Designing an antibody Fv against a lipoyl-binding domain

A phenylalanine lies between a threonine and an isoleucine on one strand of this target, offering a greasy patch on a surface rich in acidic residues. The target is a lipoyl-binding domain-containing protein from a Candidatus Acetothermia bacterium, and the binder is an antibody Fv. The structures and binding effects described here all come from prediction, not from measurement.

Target sequence: MSEENDKYLHLPDLGEVDEVTIVEWLKGEGESFAVGDDLVEVETEKTTFIVDAPAAGRIERILRRAGEKACTGDRLAELTSQL

Starting design: VH: QVQLQESGPGLVKPSETLSLTCTVSGGSSISSSSDLGWIRQPPGKGLEWIGSIYYPRFTLYNPSLKSRVTISVDTSKNQFSLKMNSMTAADTAVYYCARRDILVRDPVTGKLISTDDYWGQGTLVTVSS VL: QSALTQPPSVSGAPGQRVAISCTGSSANIGAGSAVHWYQQLPRTAPKLLIYGNSNRPSGVPDRFSGSQSGTSASLVITGLQPEDEADYFCQSGDRILNMWVFGTGTKVTVL

The two are predicted to dock like this:
């Protein structure tokens, strides 16, 4: 349960950043990935970031689409660890 | 300038537990989006990833070591730790801690710039009776 | 567990070109996971040399280049220098093992 990996991709803590805008998903729903694979590009007032995969898995459902906003800790996508 | 430093015993008896701590100084807090990992290298051999934590929601372990490895984080001390049970002679190695920050795009050129990737100097752990 | 396979050693004279292969599988490089390269000088920690298949971190000379095709990646060193004598490791994520995997390592010898 909690000692296992989370089932959601969360917007990570980017430091002094309050809010981001989703620029582009680099993996779509149903696509699998390995740890470290690029998942989503997000944009702040200062720069853009790539949010990498924290573990292997698959995008089950995208919860924040391109153009939508998100804050630190928000769920961006639902993941499944089963490939 | 970010620095990582391993600390812990250099000698462990067979069947005992190894405990190592990595202290991170300089740079952003380890509670920021970083892959915090442990890697080992037996003398004269290659690198073996032990495990890592993408704090606080994801912890991964090498499947061959998973049953005896725990990685933990103490954000108040900017430290992360490795605990490895049931040590054997085959576990003799240099142990490294490492931190990799997320990818960043250069706002001027629009190109991805290097992610910061930091390693400790390594600490030799010998398992001998 | 599948490792990324590298030749055990390669050698060249100063000024020459050497290439190091890194062969993976459909679980890692072949599925599009990026390849990273590390240089390890004797008795030192590994240092990131190439990330994301082909990108050089600040301070890495442009004589180091990386590429990826299919299930394999390659590190090329042109203008080989004596200080390039080191061990080189590739690394990628693996979606089946759910782990980071390192290559078997290649010792580069400068003749």
């Amino acid at each position: 349960m909690s000692e296992e990996n989370d089932k959601y991709l969360h917007l990570p803590d980017l430091g002094e950043v309050d809010e981001v805008t989703i620029v582009e998903w680099l993996k779509g729903e149903g696509e699998s990935f390995a740890v470290g694979d690029d998942l989503v590009e997000v944009e702040t007032e200062k720069t853009t970031f790539i949010v990498d995969a924290p573990a292997a898995g698959r995008i089950e459902r995208i919860l924040r689409r391109a153009g939508e906003k998100a804050c630190t800790g928000d769920r961006l996508a639902e993941l499944t660890s089963q490939l | 300038q970010v620095q990582l430093q391993e600390s812990g015993p250099g000698l462990v008896k067979p069947s005992e537990t190894l405990s190592l701590t990595c202290t991170v100084s300089g740079g952003s807090s380890i509670s920021s989006s970083s892959d915090l990992g442990w890697i080992r290298q037996p003398p004269g051999k290659g690198l073996e990833w032990i495990g890592s934590i993408y704090y606080p929601r994801f912890t991964l372990y090498n499947p061959s070591l998973k049953s005896r490895v725990t990685i933990s984080v103490d954000t108040s001390k900017n430290q992360f730790s490795l605990k490895m049970n049931s040590m054997t002679a085959a576990d003799t190695a240099v142990y490294y801690c490492a931190r990799r920050d997320i990818l960043v795009r250069d706002p001027v050129t629009g190109k991805l710039i290097s992610t910061d990737d930091y390693w400790g100097q390594g600490t030799l752990v010998t398992v001998s009776s | 567990q599948s490792a990324l396979t590298q030749p055990p050693s390669v050698s060249g004279a100063p000024g020459q070109r050497v290439a190091i292969s890194c062969t993976g599988s459909s679980a890692n490089i072949g599925a599009g996971s990026a390849v990273h390269w590390y240089q390890q000088l004797p008795r030192t920690a590994p240092k990131l040399l190439i990330y994301g298949n082909s990108n050089r971190p600040s301070g890495v000379p442009d004589r180091f280049s990386g590429s990826q095709s299919g299930t394999s990646a390659s590190l090329v060193i042109t203008g080989l220098q004596p200080e390039d004598e080191a061990d080189y490791f590739c690394q990628s994520g693996d979606r089946i093992l759910n782990m980071w995997v390192f290559g078997t390592g290649t010792k580069v010898t400068v003749l």

Numbering runs sequentially along each chain. Binder residues are marked VH or VL, and unmarked residues belong to the target.

That phenylalanine is Phe49. At the start, CDR-H3 lies along its strand, with VH Ile102 and VH Val104 against the ring. CDR-H1 meets Pro12 and Asp13, CDR-H2 reaches from Asn5 to Pro54, and VL covers the stretch around Val35. Each candidate is made from the best design so far, the incumbent, and compared with it.

The first candidate combines VH Ser33Asp with VL Ile96Phe, and the predicted effect is a large decrease in binding. VH Ser33, in CDR-H1, rests against Pro12 and hydrogen-bonds to the backbone of Asp13, while VL Ile96 only grazes Leu83. The candidate has no reliable pose, so its new contacts are unknown, but an aspartate beside Asp13 plausibly brings repulsion.

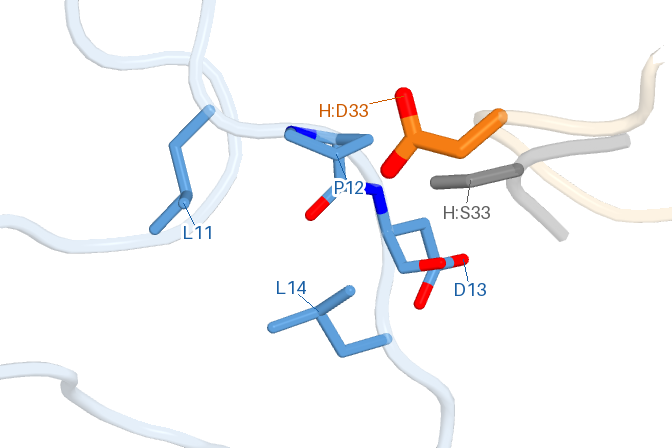
VH Ser33Asp overlaid on the incumbent's pose near Pro12 and Asp13, with the old side chain gray, the new one orange and target residues blue. In every panel, a dashed line is a polar contact in that particular model; the discussion ignores those that don't recur across predictions.

Following VH Ser33Arg and VL Ser33His, the Fv is predicted to bind far less tightly. The VL serine, in CDR-L1, normally hydrogen-bonds to Asp37. No trustworthy pose emerges, even though arginine complements the charge of Asp13. Both replacements at VH 33 are larger than serine, so space may be limiting, although neither is tested alone.

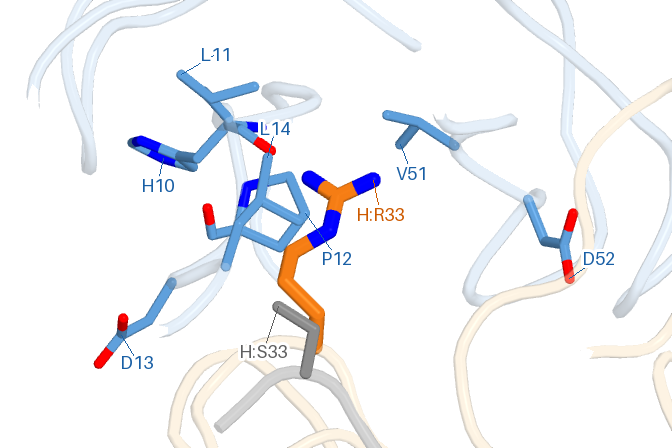
VH Ser33Arg overlaid on the incumbent's pose near Pro12, Asp13 and Asp52.

After VH Leu103Ile and VL Ile96Gly, predicted affinity is far lower. VH Leu103, in CDR-H3, lies against Ile50 and pairs with it backbone to backbone. Isoleucine branches closer to the main chain, and glycine may loosen CDR-L3, but without a dependable pose the contacts cannot explain the loss.

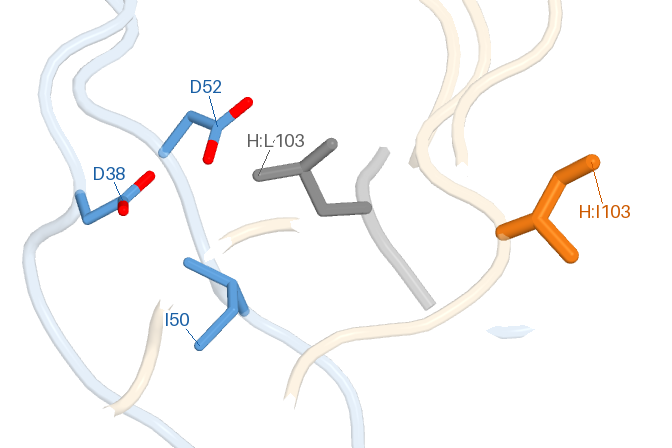
VH Leu103Ile overlaid on the incumbent's pose near Asp38, Ile50 and Asp52.

For VH Arg105Ile with VL Asn98Glu, the prediction is a steep drop in binding. VH Arg105 forms a salt bridge with Glu41 and hydrogen bonds with Thr47 and Thr48, while VL Asn98, in CDR-L3, bonds to the backbone of Ala56. The candidate cannot be placed with confidence. Isoleucine cannot make the salt bridge, and glutamate adds negative charge against an acidic target, so either could be costly.

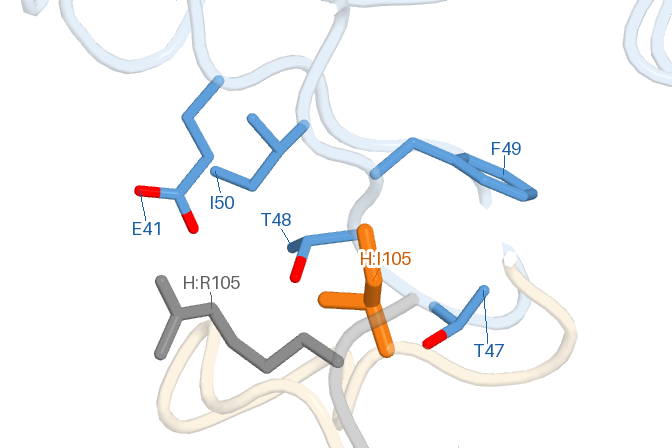
VH Arg105Ile overlaid on the incumbent's pose near Glu41, Thr47 and Thr48.

With VH Phe58Ser and VH Pro107Ala, the Fv is expected to bind much more weakly. VH Phe58, in CDR-H2, covers Asn5, Asp6 and Pro54, whereas VH Pro107 only brushes Lys46 and Thr47. The new pose is uncertain. Serine probably leaves the ring's space unfilled, and losing proline may relax CDR-H3.

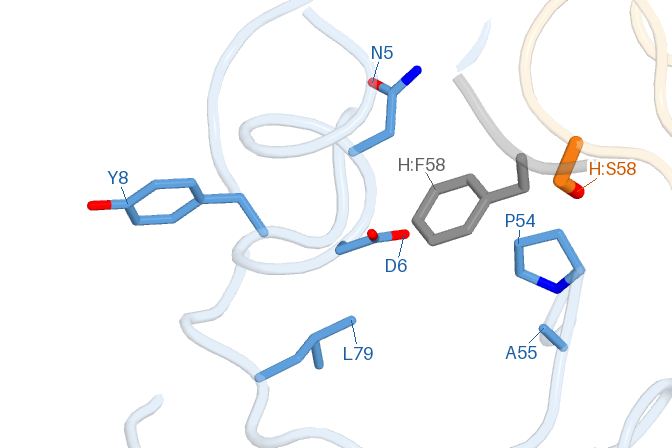
VH Phe58Ser with Asn5, Asp6 and Pro54.

After VH Ile113Pro and VL Trp100Tyr, predicted affinity is higher. VH Ile113, in CDR-H3, has no lasting contact, but the proline reaches Ile50 and may also stiffen the loop. In CDR-L3, the tyrosine lies against Val35 and Gly36 as the tryptophan did. The added nonpolar contact is an appealing explanation, though the two effects cannot be separated. Both changes enter the incumbent.

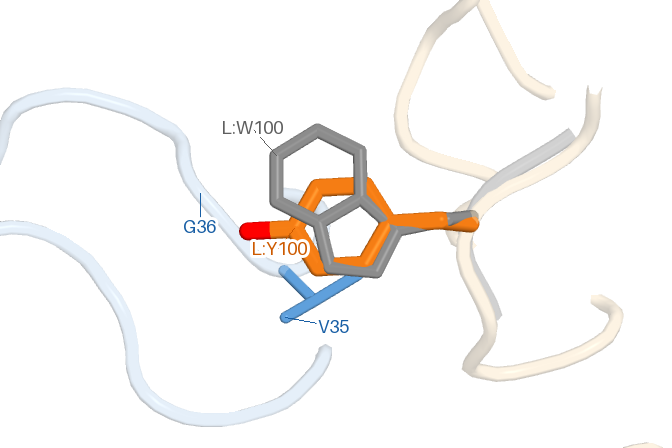
VL Trp100Tyr with Val35 and Gly36.

VH Tyr54Ser with VH Arg57Leu gives a large predicted decrease in binding. Both sit in CDR-H2, where VH Tyr54 leans on Pro54, and VH Arg57 forms a salt bridge with Asp6 and a hydrogen bond with His10. No convincing pose is found. Giving up an aromatic surface and a complementary charge together may leave this loop with little grip.

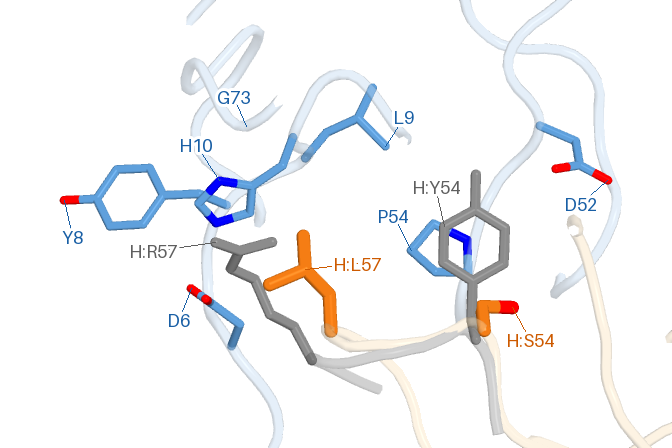
VH Arg57Leu and VH Tyr54Ser overlaid on the incumbent's pose near Asp6, His10 and Pro54.

Following VH Ser31His and VL Asn98Met, the Fv is predicted to hold the target far less tightly. VH Ser31, in CDR-H1, only skims Asp13. The pose is unresolved, but methionine lacks the amide with which VL Asn98 can bond to Ala56. Both replacements at VL 98 remove that amide, a possible common cause.

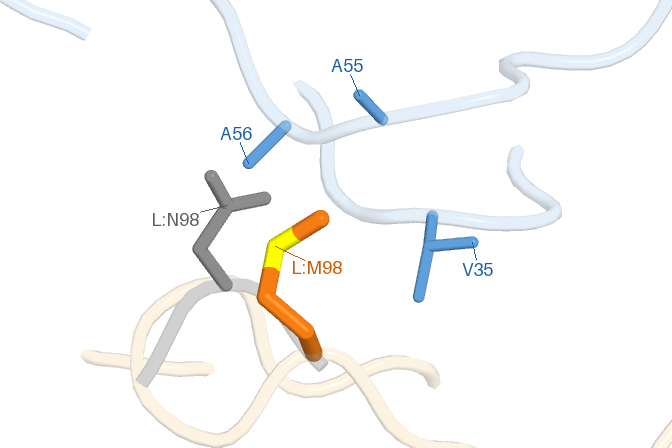
VL Asn98Met with Val35, Ala55 and Ala56.

After VH Leu103Phe and VH Arg105Thr, computed affinity is much lower. Here there is a pose to read. The phenylalanine keeps both the packing and the backbone pairing with Ile50. The threonine keeps the backbone bonds with Thr47 and Thr48, but loses the Glu41 salt bridge and the packing against Thr48. Together with the earlier isoleucine, this suggests that the long, charged side chain matters beyond the backbone pairing.

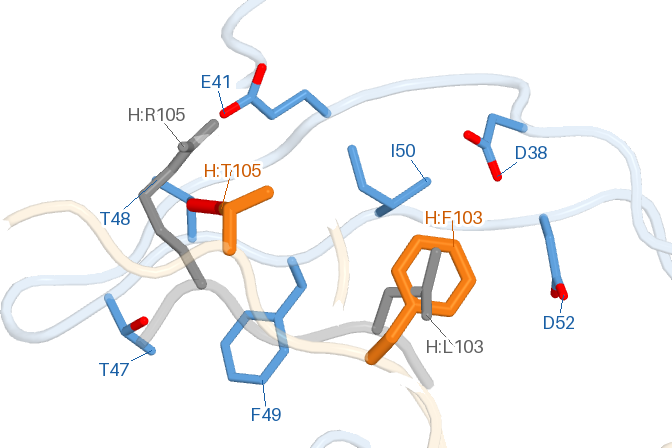
VH Arg105Thr and VH Leu103Phe with Glu41, Thr48 and Ile50.

For VH Thr59Asn with VL Tyr100Val, predicted binding falls sharply. VH Thr59, in CDR-H2, bonds to Asn5 through its backbone, which asparagine could in principle also do. No reliable pose is available to check. Valine may be too short to cover Val35 and Gly36 as tyrosine and tryptophan both can.

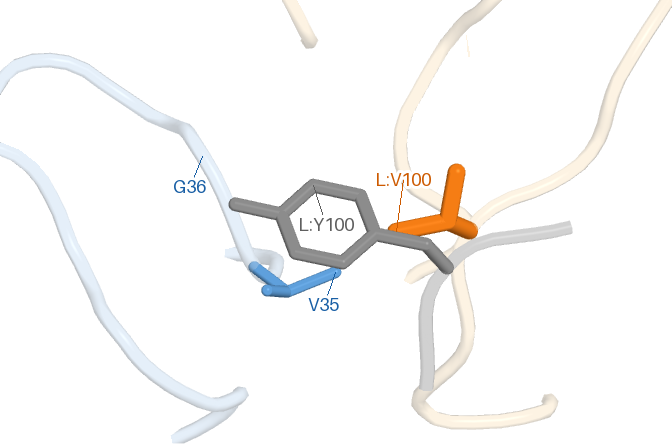
VL Tyr100Val with Val35 and Gly36.

With VH Arg57Gly and VH Leu103Pro, the Fv is predicted to bind less tightly. The glycine gives up the arginine's contacts with Asp6 and His10, while the proline retains the packing and backbone bond with Ile50. Elsewhere, VH Phe58 loses touch with Asp6, VH Arg105 its packing against Thr48, and VL Arg95 its contact with Phe33. The missing arginine is a likely contributor, though the loosening extends well beyond it.

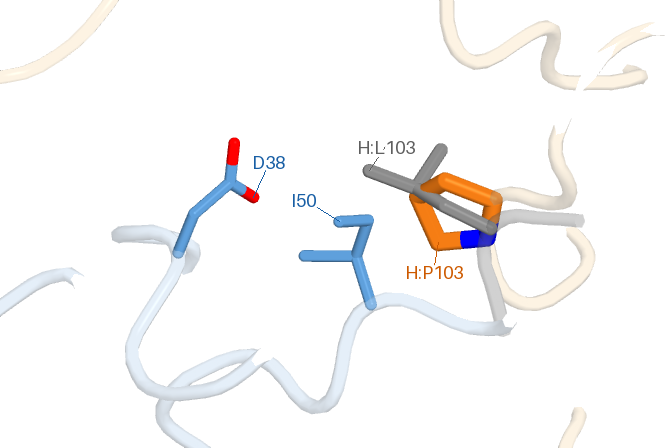
VH Leu103Pro with Asp38 and Ile50.

After VH Arg57Thr and VH Pro113Trp, expected affinity is far lower. Threonine cannot form the salt bridge with Asp6, and tryptophan puts a bulky ring where proline meets Ile50. With no credible pose, charge loss and crowding both remain possible causes.

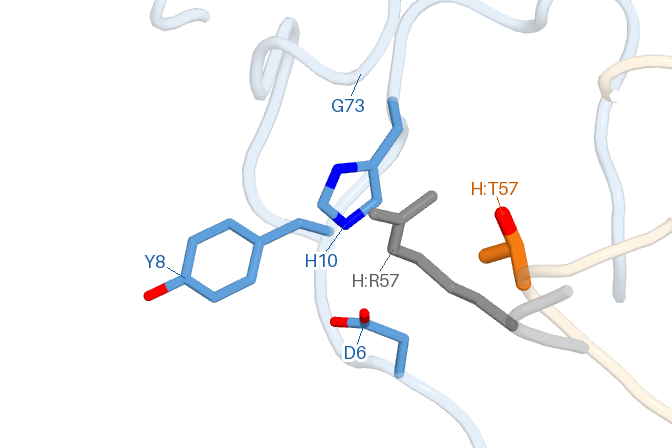
VH Arg57Thr overlaid on the incumbent's pose near Asp6 and His10.

VH Phe58Tyr with VH Arg100Phe brings a large decrease in predicted binding. In the incumbent, VH Phe58 touches Asn5, Asp6, Pro54 and Ala55, and VH Arg100, in CDR-H3, just reaches Asp52. The candidate's placement is unclear. Tyrosine adds only a hydroxyl, whereas replacing the arginine removes a positive charge near an aspartate, perhaps the greater disturbance.

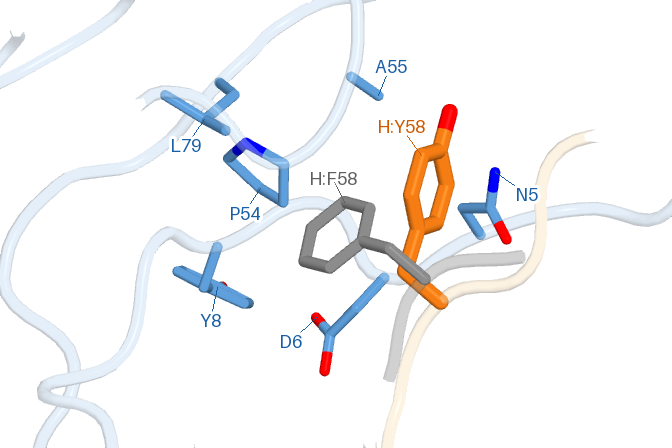
VH Phe58Tyr overlaid on the incumbent's pose near Asn5, Asp6 and Pro54.

Following VH Phe58Tyr and VH Leu60Tyr, the Fv is predicted to bind much less tightly. VH Leu60, in CDR-H2, nestles against Val35 and Ala55. No firm pose results. A larger, more polar ring may fit poorly between those small nonpolar residues, though this pair cannot show which tyrosine is responsible.

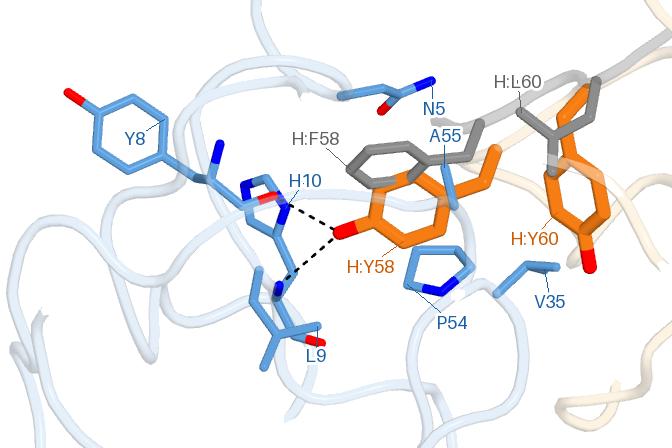
VH Phe58Tyr and VH Leu60Tyr with Asn5, Val35, Pro54 and Ala55.

After VH Pro56Arg and VH Phe58Tyr, predicted affinity is higher. VH Pro56, in CDR-H2, makes no persistent contact, but the arginine forms a salt bridge with Asp13 and bonds to its backbone. The new tyrosine keeps Asn5 and Pro54 while releasing Asp6 and Ala55. The pose shifts: VH Tyr54 gains Val35, and VH Tyr55 gains Pro12 and a hydrogen bond to the backbone of Asp52. Meanwhile VH Arg57 leaves His10 and VH Ile102 leaves Ile50.

Both changes are carried forward. Since VH Phe58Tyr also appears in two candidates predicted to bind far more weakly, its partner evidently matters. The new charge pair plausibly drives the gain, but the arginine is never tested alone.

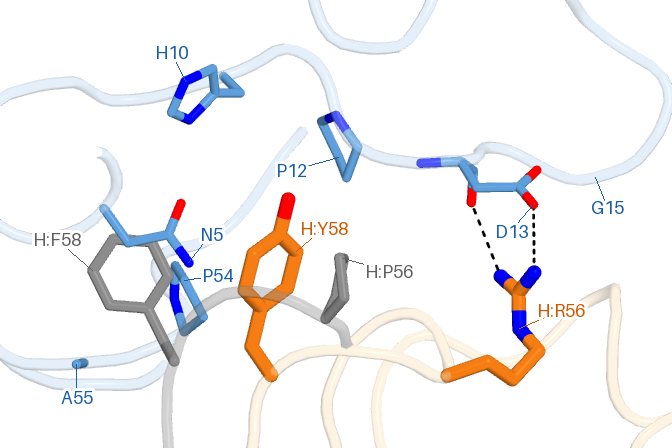
VH Phe58Tyr and VH Pro56Arg with Asn5, Asp13 and Pro54.

For VH Tyr54Lys with VH Tyr55Leu, the prediction is a large loss of binding. The pose cannot be established. Lysine is probably a poor substitute for a ring against Val35 and Pro54, despite the target's negative charge. Leucine lacks the hydroxyl with which VH Tyr55 can bond to Asp52.

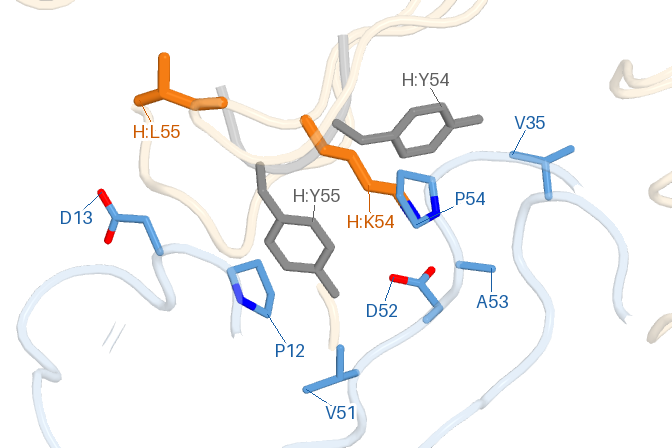
VH Tyr55Leu and VH Tyr54Lys overlaid on the incumbent's pose near Pro12, Val35, Asp52 and Pro54.

The best design overall therefore carries VH Pro56Arg, VH Phe58Tyr, VH Ile113Pro and VL Trp100Tyr. It is predicted to bind far better than the start, and its interface is modelled with confidence.

Final design: VH: QVQLQESGPGLVKPSETLSLTCTVSGGSSISSSSDLGWIRQPPGKGLEWIGSIYYRRYTLYNPSLKSRVTISVDTSKNQFSLKMNSMTAADTAVYYCARRDILVRDPVTGKLPSTDDYWGQGTLVTVSS VL: QSALTQPPSVSGAPGQRVAISCTGSSANIGAGSAVHWYQQLPRTAPKLLIYGNSNRPSGVPDRFSGSQSGTSASLVITGLQPEDEADYFCQSGDRILNMYVFGTGTKVTVL

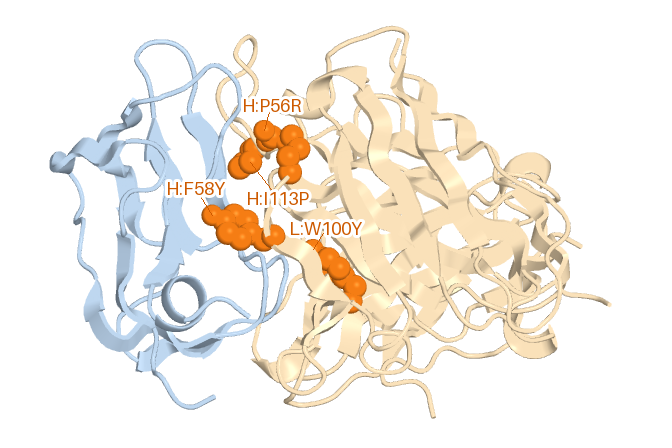
The final complex, with the target pale blue, the binder pale orange and side chains that differ from the start as orange spheres.

The predictions favor a binder that pairs its backbone with the strand around Phe49 and covers that strand with nonpolar side chains. VH Leu103 and VH Arg105 supply the pairing, VH Ile102 and VH Val104 flank Phe49, and VH Leu103 and VH Pro113 meet Ile50. Around Val35 and Pro54 they favor aromatic rings at VH 54, VH 58 and VL 100, with leucine at VH 60.

They also favor arginines that can reach particular acids: VH 56 to Asp13, VH 100 to Asp52 and VH 105 to Glu41. Neutral hydrogen-bonding groups complete the interface, with VH Tyr55 at Asp52, VL Ser33 at Asp37 and VL Asn98 at Ala56. VH Arg57 is no longer among the final design's main contacts, although every candidate replacing it is predicted to bind more weakly.

The changes to avoid, on these predictions, are removing those arginines, trading the rings for non-aromatic side chains, adding acidic residues, and enlarging VH Ser33 or VH Leu60. Every change comes paired with another, so the preference at any single position remains an inference.